# A nanobody against a Paraburkholderia MarR regulator

The target is a DNA-binding MarR family transcriptional regulator from Paraburkholderia, possibly just one domain of it: MHQIAVRTDQLADAKTLGQTYLLALRGMKNLGKRLEDAFRPTGLSVLQFCIMTMLLDDSAPTVKDIATACQLEMSRVSDQVSLLARGRLIATSAPPEDRRIRRVALTEIGLNSVLQALVSWQALDVELANIFSEGAFCELAAQSSPASVRRYAGNSDRSHA

The starting binder is a nanobody of 114 residues: QVQLQESGGGLVQAGGSLRLSCAASGSLSRLYFMGWYRQAPGKQREFVAISFKDHSLLAGSVKGRFTISRDNAKNTVYLQMNSLEPEDTAVYYCNVFQGGRNYWGQGTQVTVSA

The predicted pose of the binder on its target:
Amino acid sequence: MHQIAVRTDQLADAKTLGQTYLLALRGMKNLGKRLEDAFRPTGLSVLQFCIMTMLLDDSAPTVKDIATACQLEMSRVSDQVSLLARGRLIATSAPPEDRRIRRVALTEIGLNSVLQALVSWQALDVELANIFSEGAFCELAAQSSPASVRRYAGNSDRSHA
Amino acid sequence: QVQLQESGGGLVQAGGSLRLSCAASGSLSRLYFMGWYRQAPGKQREFVAISFKDHSLLAGSVKGRFTISRDNAKNTVYLQMNSLEPEDTAVYYCNVFQGGRNYWGQGTQVTVSA
């Protein structure tokens, strides 16, 4: 009896964990789709947009600086920098003292593309707007909680219930 | 944290002009965007113009008629609206975007009579 009850309780906990995990994966997939849809008119990937926004302060960061800030492998960032440069959205330069350093800056065409993408992104609701700010991933996980879902559903259900 | 003060709205005849201004104050970051959106009755808020440093972008529907300018020293953005049409009638909202967040003014009514 007690051993069956403990096993039943452990199974219920595992089922709840599994359901929570699948809900989180679905939420992340839905977020990805919304971001992709918002960026489709710009022709930029979400990653390309993120890299380009780091260039707005004219700091001319290196590929290493960008990779560190985005928490990505340098090869992934280097590939995107090459694609953006071929598209004339960014330019790379090397200081005379060390030609192995590649600094990255927006072109005028690139800045215009960032402004267009930002307009598209600002059409997203408040909970998605934090994705591109400090701590956005952790805030997204919290905002996909039942409380966030209840706020939208509560407005329509409360009126009729 | 960020306060926006809009002015310049009003009633104008078709073909006329208005100039909106918006001053931002409070906890402004070093990098922020300023712009204008508008909302007509029964419609969703739509983009009008955005400015960043010396660069700007206007919505296609107002390009050639509207101009956005910015005084970075005063943290103030202006929207010059020329050749106004009745379809431009809306509440115009100033916007600041920084740190992944939108800040909105109270809105100023623009009414274009036929």

The site is mostly helical. On the target, Leu56, Leu111, Leu115, Leu118 and Val119 form a nonpolar surface, bordered by the acidic loop residues Asp57 and Asp58 and by Glu108, Gln116, Gln122 and Asp125. Both chains are numbered sequentially, without an antibody numbering scheme.

No binder here has been made or tested; all structures and binding effects are predictions. Each variant is built on and compared with the reference, the best design up to that point. Mutations are always in the binder.

## The leucine surface and the Gln122 edge

The first variant combines Leu31→Trp in CDR1, Phe52→Leu in CDR2 and Asn102→Pro in CDR3. Predicted affinity is lower. The binder shifts, with Trp31 reaching the target's Leu56 as well as Asp57 and Leu52 still against Leu56. Proline has no donor to replace Asn102's hydrogen bond to the target's Gln122, which may contribute to the loss.

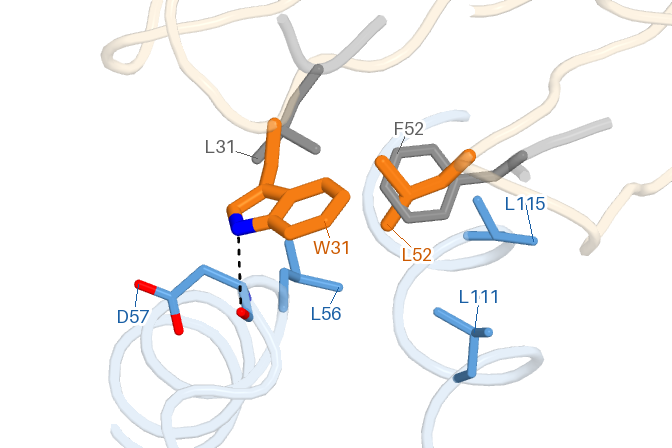
Leu31→Trp and Phe52→Leu near the target's Leu56, Asp57 and Leu115, with old side chains gray, new ones orange and target residues blue. Each close-up shows one of several predicted models, with close polar atoms joined by dashes; only those that persist from model to model count as bonds in the text.

Ser56→Ile in CDR2, with Phe97→Trp and Asn102→Phe in CDR3, leaves computed binding about the same. Position 56 only grazes the target's Leu115 either way. Phe102 spreads over the target's Leu118, Trp121, Gln122 and Asp125, while Trp97 keeps Leu118 but leaves Trp121 and Gln122. Hydrogen bonds from binder positions 95 and 102 to Gln122 disappear, so added packing may simply balance lost contacts.

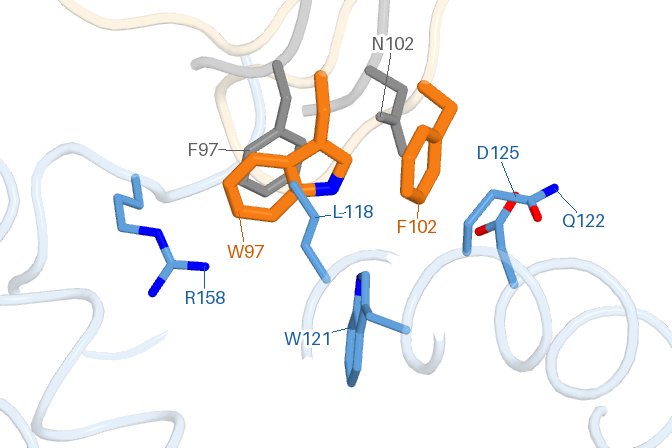
Asn102→Phe and Phe97→Trp beside the target's Leu118, Trp121, Gln122 and Asp125.

Phe33→Ile in CDR1 and Asn95→Thr in CDR3 give a predicted gain, and this variant becomes the reference. Ile33 releases the target's Leu56 but keeps Leu115 and Leu118, and Thr95 preserves the hydrogen bond to Gln122. The binder settles differently: its Ile50 and Phe52 now reach Leu115, and framework Tyr37 bonds to the target's Val119 backbone. The smaller side chains may let their neighbors sit closer, though neither can be credited separately.

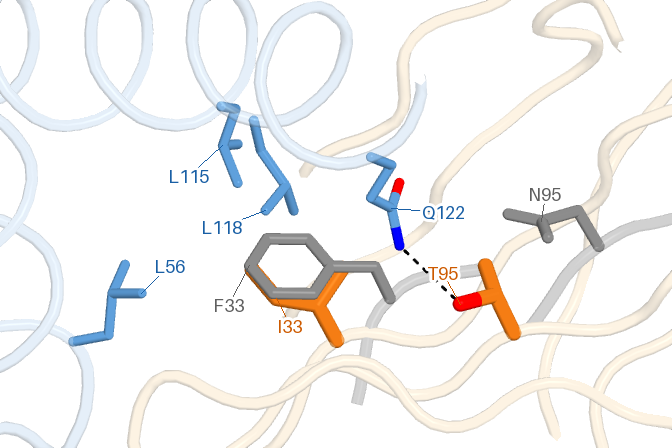
Phe33→Ile and Asn95→Thr with the target's Leu56, Leu115, Leu118 and Gln122.

## CDR2 and the surface around Leu56

With Leu31→Tyr, Phe52→His and CDR2's His55→Asn, computed binding goes down. Tyr31 trades the target's Asp58 for Leu56. His52 bonds to the Leu56 backbone but loses Leu111, and Asn55 drops the hydrogen bond to Glu108. A smaller, polar ring at position 52 plausibly covers the leucines less well.

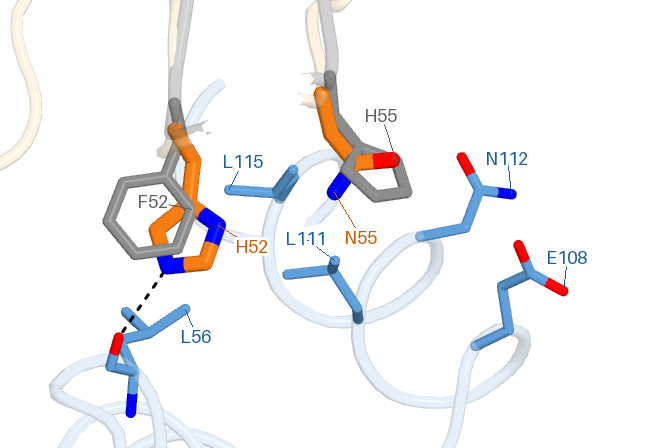
Phe52→His and His55→Asn near the target's Leu56, Glu108, Leu111 and Leu115.

Ile33→Phe and Thr95→Asn restore the starting residues, here alongside Phe52→Tyr. The result is expected to be a much weaker binder. Phe33 meets the same leucines as Ile33, but the pose moves and Asn95 only brushes the target's Gln122. Tyr52 gains a hydrogen bond to the Leu56 backbone while losing Leu111 and Leu115. The reversions probably undo the earlier fit, leaving tyrosine's share uncertain.

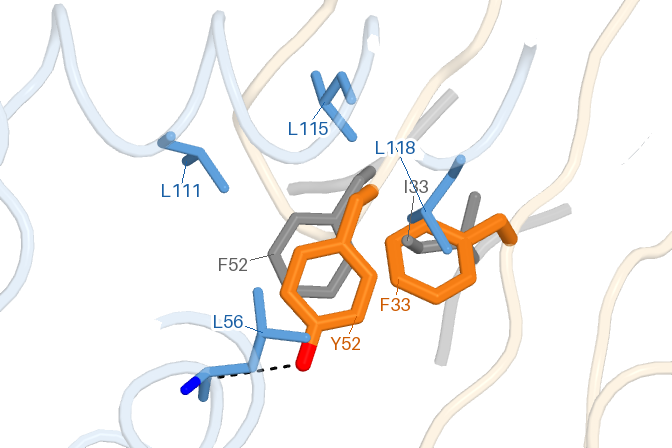
Phe52→Tyr and Ile33→Phe among the target's Leu56, Leu111, Leu115 and Leu118.

Pairing Phe52→Leu with Gly100→Ser in CDR3 brings a large predicted loss. Leu52 retains the target's Leu56 but reaches neither Leu111 nor Leu115, suggesting that nonpolar character is not enough without the ring's breadth. Ser100 loses glycine's faint contact with the target's Trp121, and the binder's Tyr37 and Thr95 lose their hydrogen bonds to Val119 and Gln122.

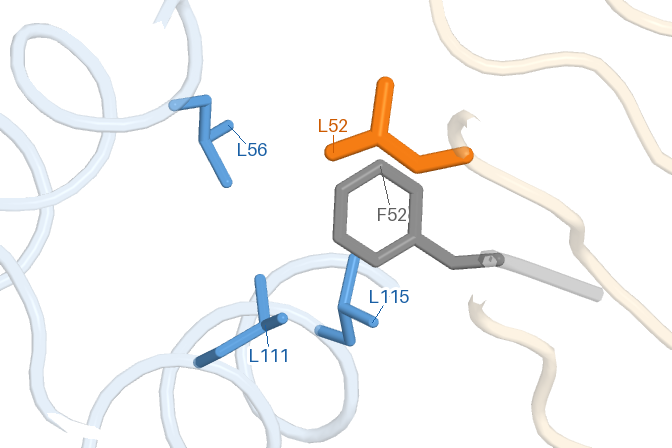
Phe52→Leu facing the target's Leu56, Leu111 and Leu115.

## The polar borders and their neighboring leucines

For Leu31→Trp with Asn102→Leu, the predicted effect is negative. Trp31 bonds to the target's Asp57 backbone but leaves Asp58. Leu102 still touches Gln122, yet cannot make asparagine's hydrogen bonds to Gln122 and Asp125, and those of binder Tyr37 and Thr95 vanish too. Leucine may offer too little surface in exchange.

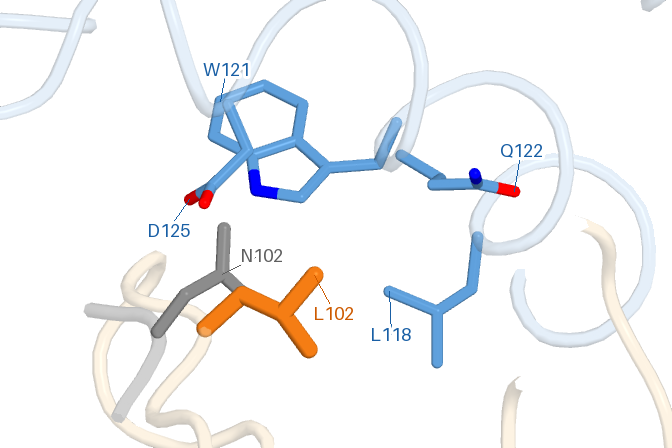
Asn102→Leu near the target's Leu118, Trp121, Gln122 and Asp125.

His55→Tyr with Gly100→Arg leaves predicted affinity essentially unchanged. Tyr55 stays against the target's Leu111 without bonding to Glu108, so that bond appears dispensable in this combination. Arg100 skims a wider area, including the target's Thr53, Met54 and Trp121, but takes no firm hold.

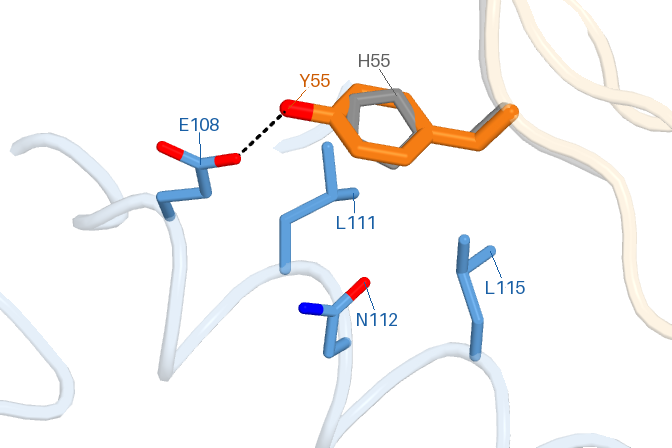
His55→Tyr beside the target's Glu108 and Leu111.

Computed binding falls sharply with Phe52→Ser and Leu57→Ile, both in CDR2. Ile57 keeps leucine's contacts with the target's Leu115 and Gln116, whereas little Ser52 loses Leu56 and Leu111. The pose shifts, breaking the binder's Lys53 salt bridge to Asp58 and its His55 hydrogen bond to Glu108. This suggests that Phe52 helps seat the whole loop.

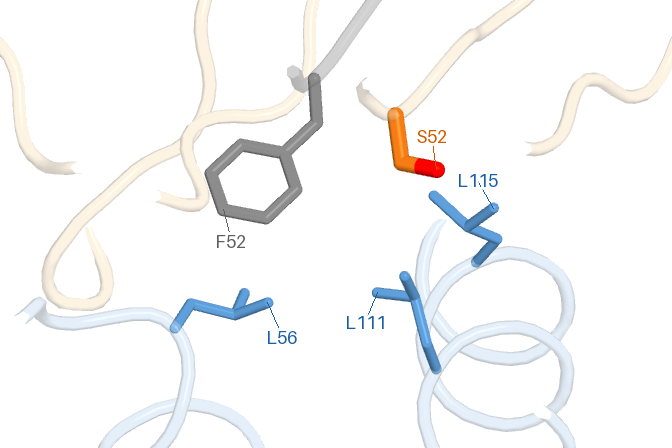
Phe52→Ser with the target's Leu56, Leu111 and Leu115.

The variant carrying His55→Lys, Phe97→Tyr and Asn102→Trp is expected to be a stronger binder, and it replaces the reference. Lys55 forms a salt bridge with the target's Glu108 while its carbon chain lies against Leu111. Trp102 exchanges hydrogen bonds for packing against Leu118 and Gln122; Tyr97 keeps Leu118 but leaves Thr53 and Trp121. The binder shifts, losing the Tyr37 and Thr95 hydrogen bonds and Ile33's contact with Leu118. Charge pairing and the broad indole ring plausibly outweigh those losses, but their shares are unresolved.

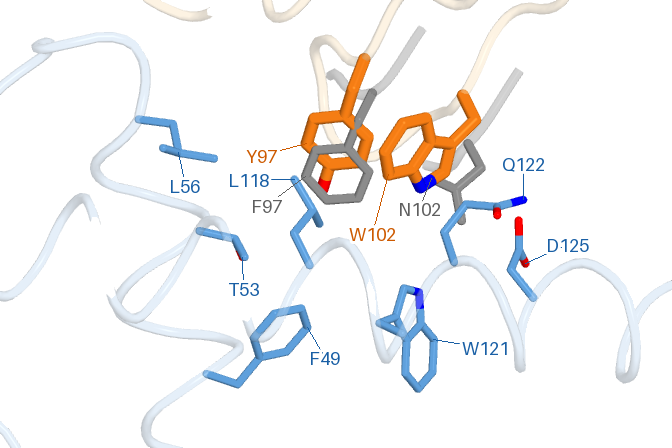
Asn102→Trp and Phe97→Tyr near the target's Thr53, Leu118, Trp121 and Gln122.

## CDR1, CDR2 and the acidic loop

Leu31→Phe with Ile33→Arg produces a large predicted loss. The variant cannot be placed reliably on the target, so its contacts are unknown. In the reference, Leu31 lies against the target's Asp57 and Asp58, and Ile33 against Leu115. Putting a long, charged arginine on that nonpolar surface is a plausible cause, although the added bulk at position 31 may also matter.

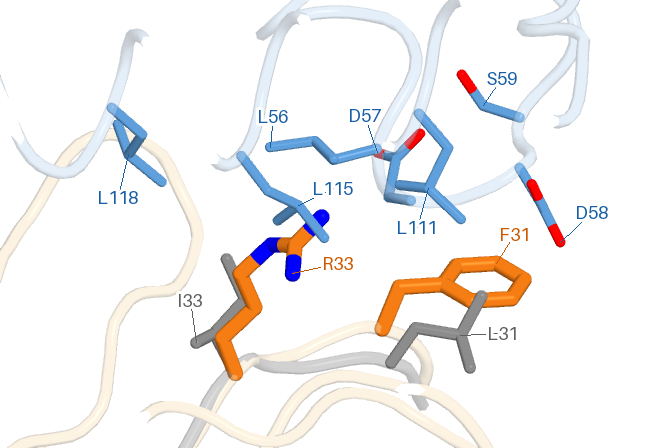
Ile33→Arg and Leu31→Phe, overlaid on the reference pose, near the target's Asp57, Asp58, Leu115 and Leu118.

The predicted effect of Lys53→Arg in CDR2 with Arg101→Lys in CDR3 is neutral. Both preserve positive charge. Arg53 has only glancing contact with the target's Asp58 and Leu111, and position 101 makes no lasting contact either way. Lysine's salt bridge to Asp58 thus seems inessential, at least while a positive charge stays nearby.

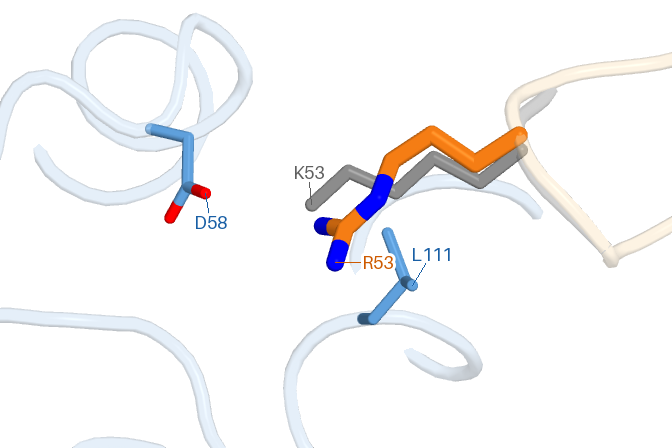
Lys53→Arg beside the target's Asp58 and Leu111.

Predicted affinity is far lower with Arg30→Lys in CDR1, Phe52→Leu and Leu57→Tyr. Lys30 loses arginine's hydrogen bond to the target's Asp57 backbone, and Leu52 scarcely reaches Leu56, Leu111 or Leu115. Tyr57 adds Val119 to its Gln116 contact, apparently too little to compensate.

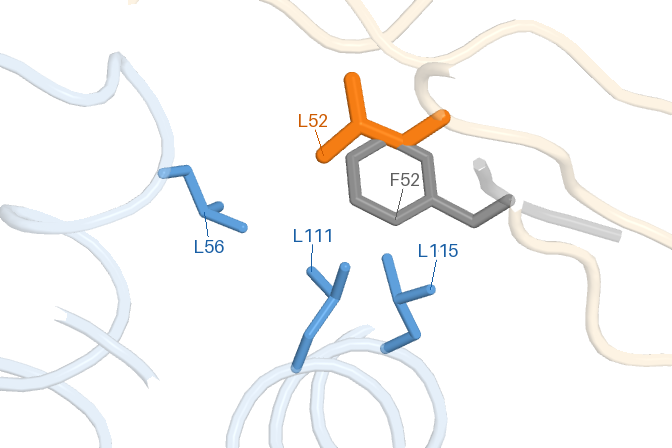
Phe52→Leu opposite the target's Leu56, Leu111 and Leu115.

## The helix from Leu115 to Gln122

Leu57→Ile with Trp102→Tyr makes computed binding go down. Ile57 keeps the target's Gln116 and adds Leu115, which the binder's Lys55 now also touches. Tyr102 keeps Leu118 but trades Gln122 for Trp121. The smaller ring may fit less well, though the contacts do not clearly explain the decline.

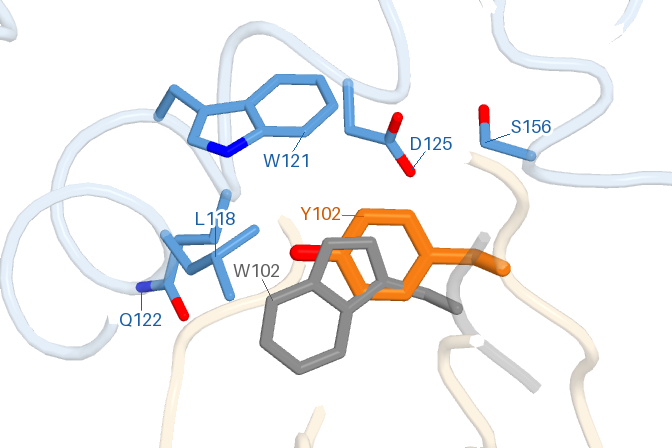
Trp102→Tyr near the target's Leu118, Trp121 and Gln122.

Phe52→Tyr with Leu57→Arg is expected to be a weaker binder. Tyr52 holds the target's Leu56, Leu111 and Leu115 and bonds to the Leu56 backbone, while Arg57 adds Leu115 and a hydrogen bond to Gln116. The pose shifts, and these richer contacts do not account for the outcome. Stripping water from the new polar groups could cost more than their bonds return.

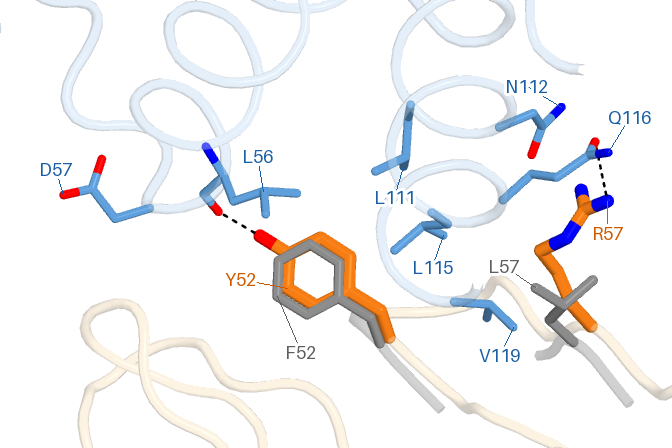
Phe52→Tyr and Leu57→Arg near the target's Leu56, Leu111, Leu115 and Gln116.

## The interface as a whole

The best design carries Phe33→Ile, His55→Lys, Asn95→Thr, Phe97→Tyr and Asn102→Trp. Its predicted affinity is far higher than that of the start, with moderate confidence in the modelled interface.

Its sequence is: QVQLQESGGGLVQAGGSLRLSCAASGSLSRLYIMGWYRQAPGKQREFVAISFKDKSLLAGSVKGRFTISRDNAKNTVYLQMNSLEPEDTAVYYCTVYQGGRWYWGQGTQVTVSA

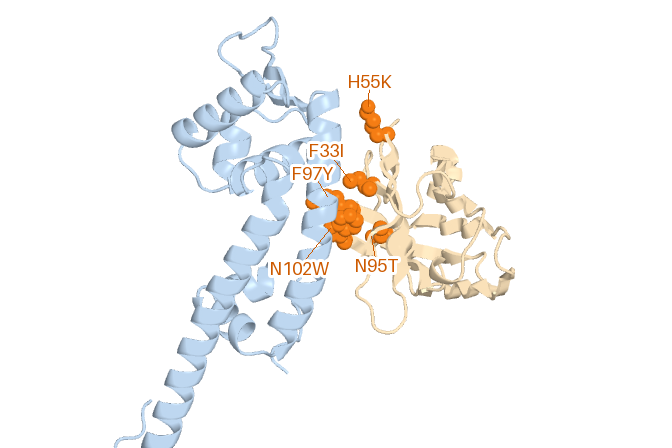
The final complex, with the target pale blue, the binder pale orange and side chains that differ from the start as orange spheres.

The predictions favor nonpolar coverage of the target's leucines, with matching charge at the border. Binder Phe52 spans Leu56, Leu111 and Leu115, supported at Leu115 by Ile50 and a compact Ile33, introduced together with Thr95. Tyr97 and the broad Trp102 cover Leu118, while framework Phe47 meets Val119 and Tyr37 and Trp104 meet Gln122. At the acidic border, the preferred design places Lys55 by Glu108, a positive residue at 53 by Asp58, and Arg30 at the Asp57 backbone.

The predictions argue against replacing Phe52 or Leu57, putting aromatics at 31, or placing charge at 33. Every variant with such a change loses computed binding, although each also carries other mutations. Extra hydrogen bonds are no assurance of a predicted gain; keeping the leucine surface well covered appears to matter more.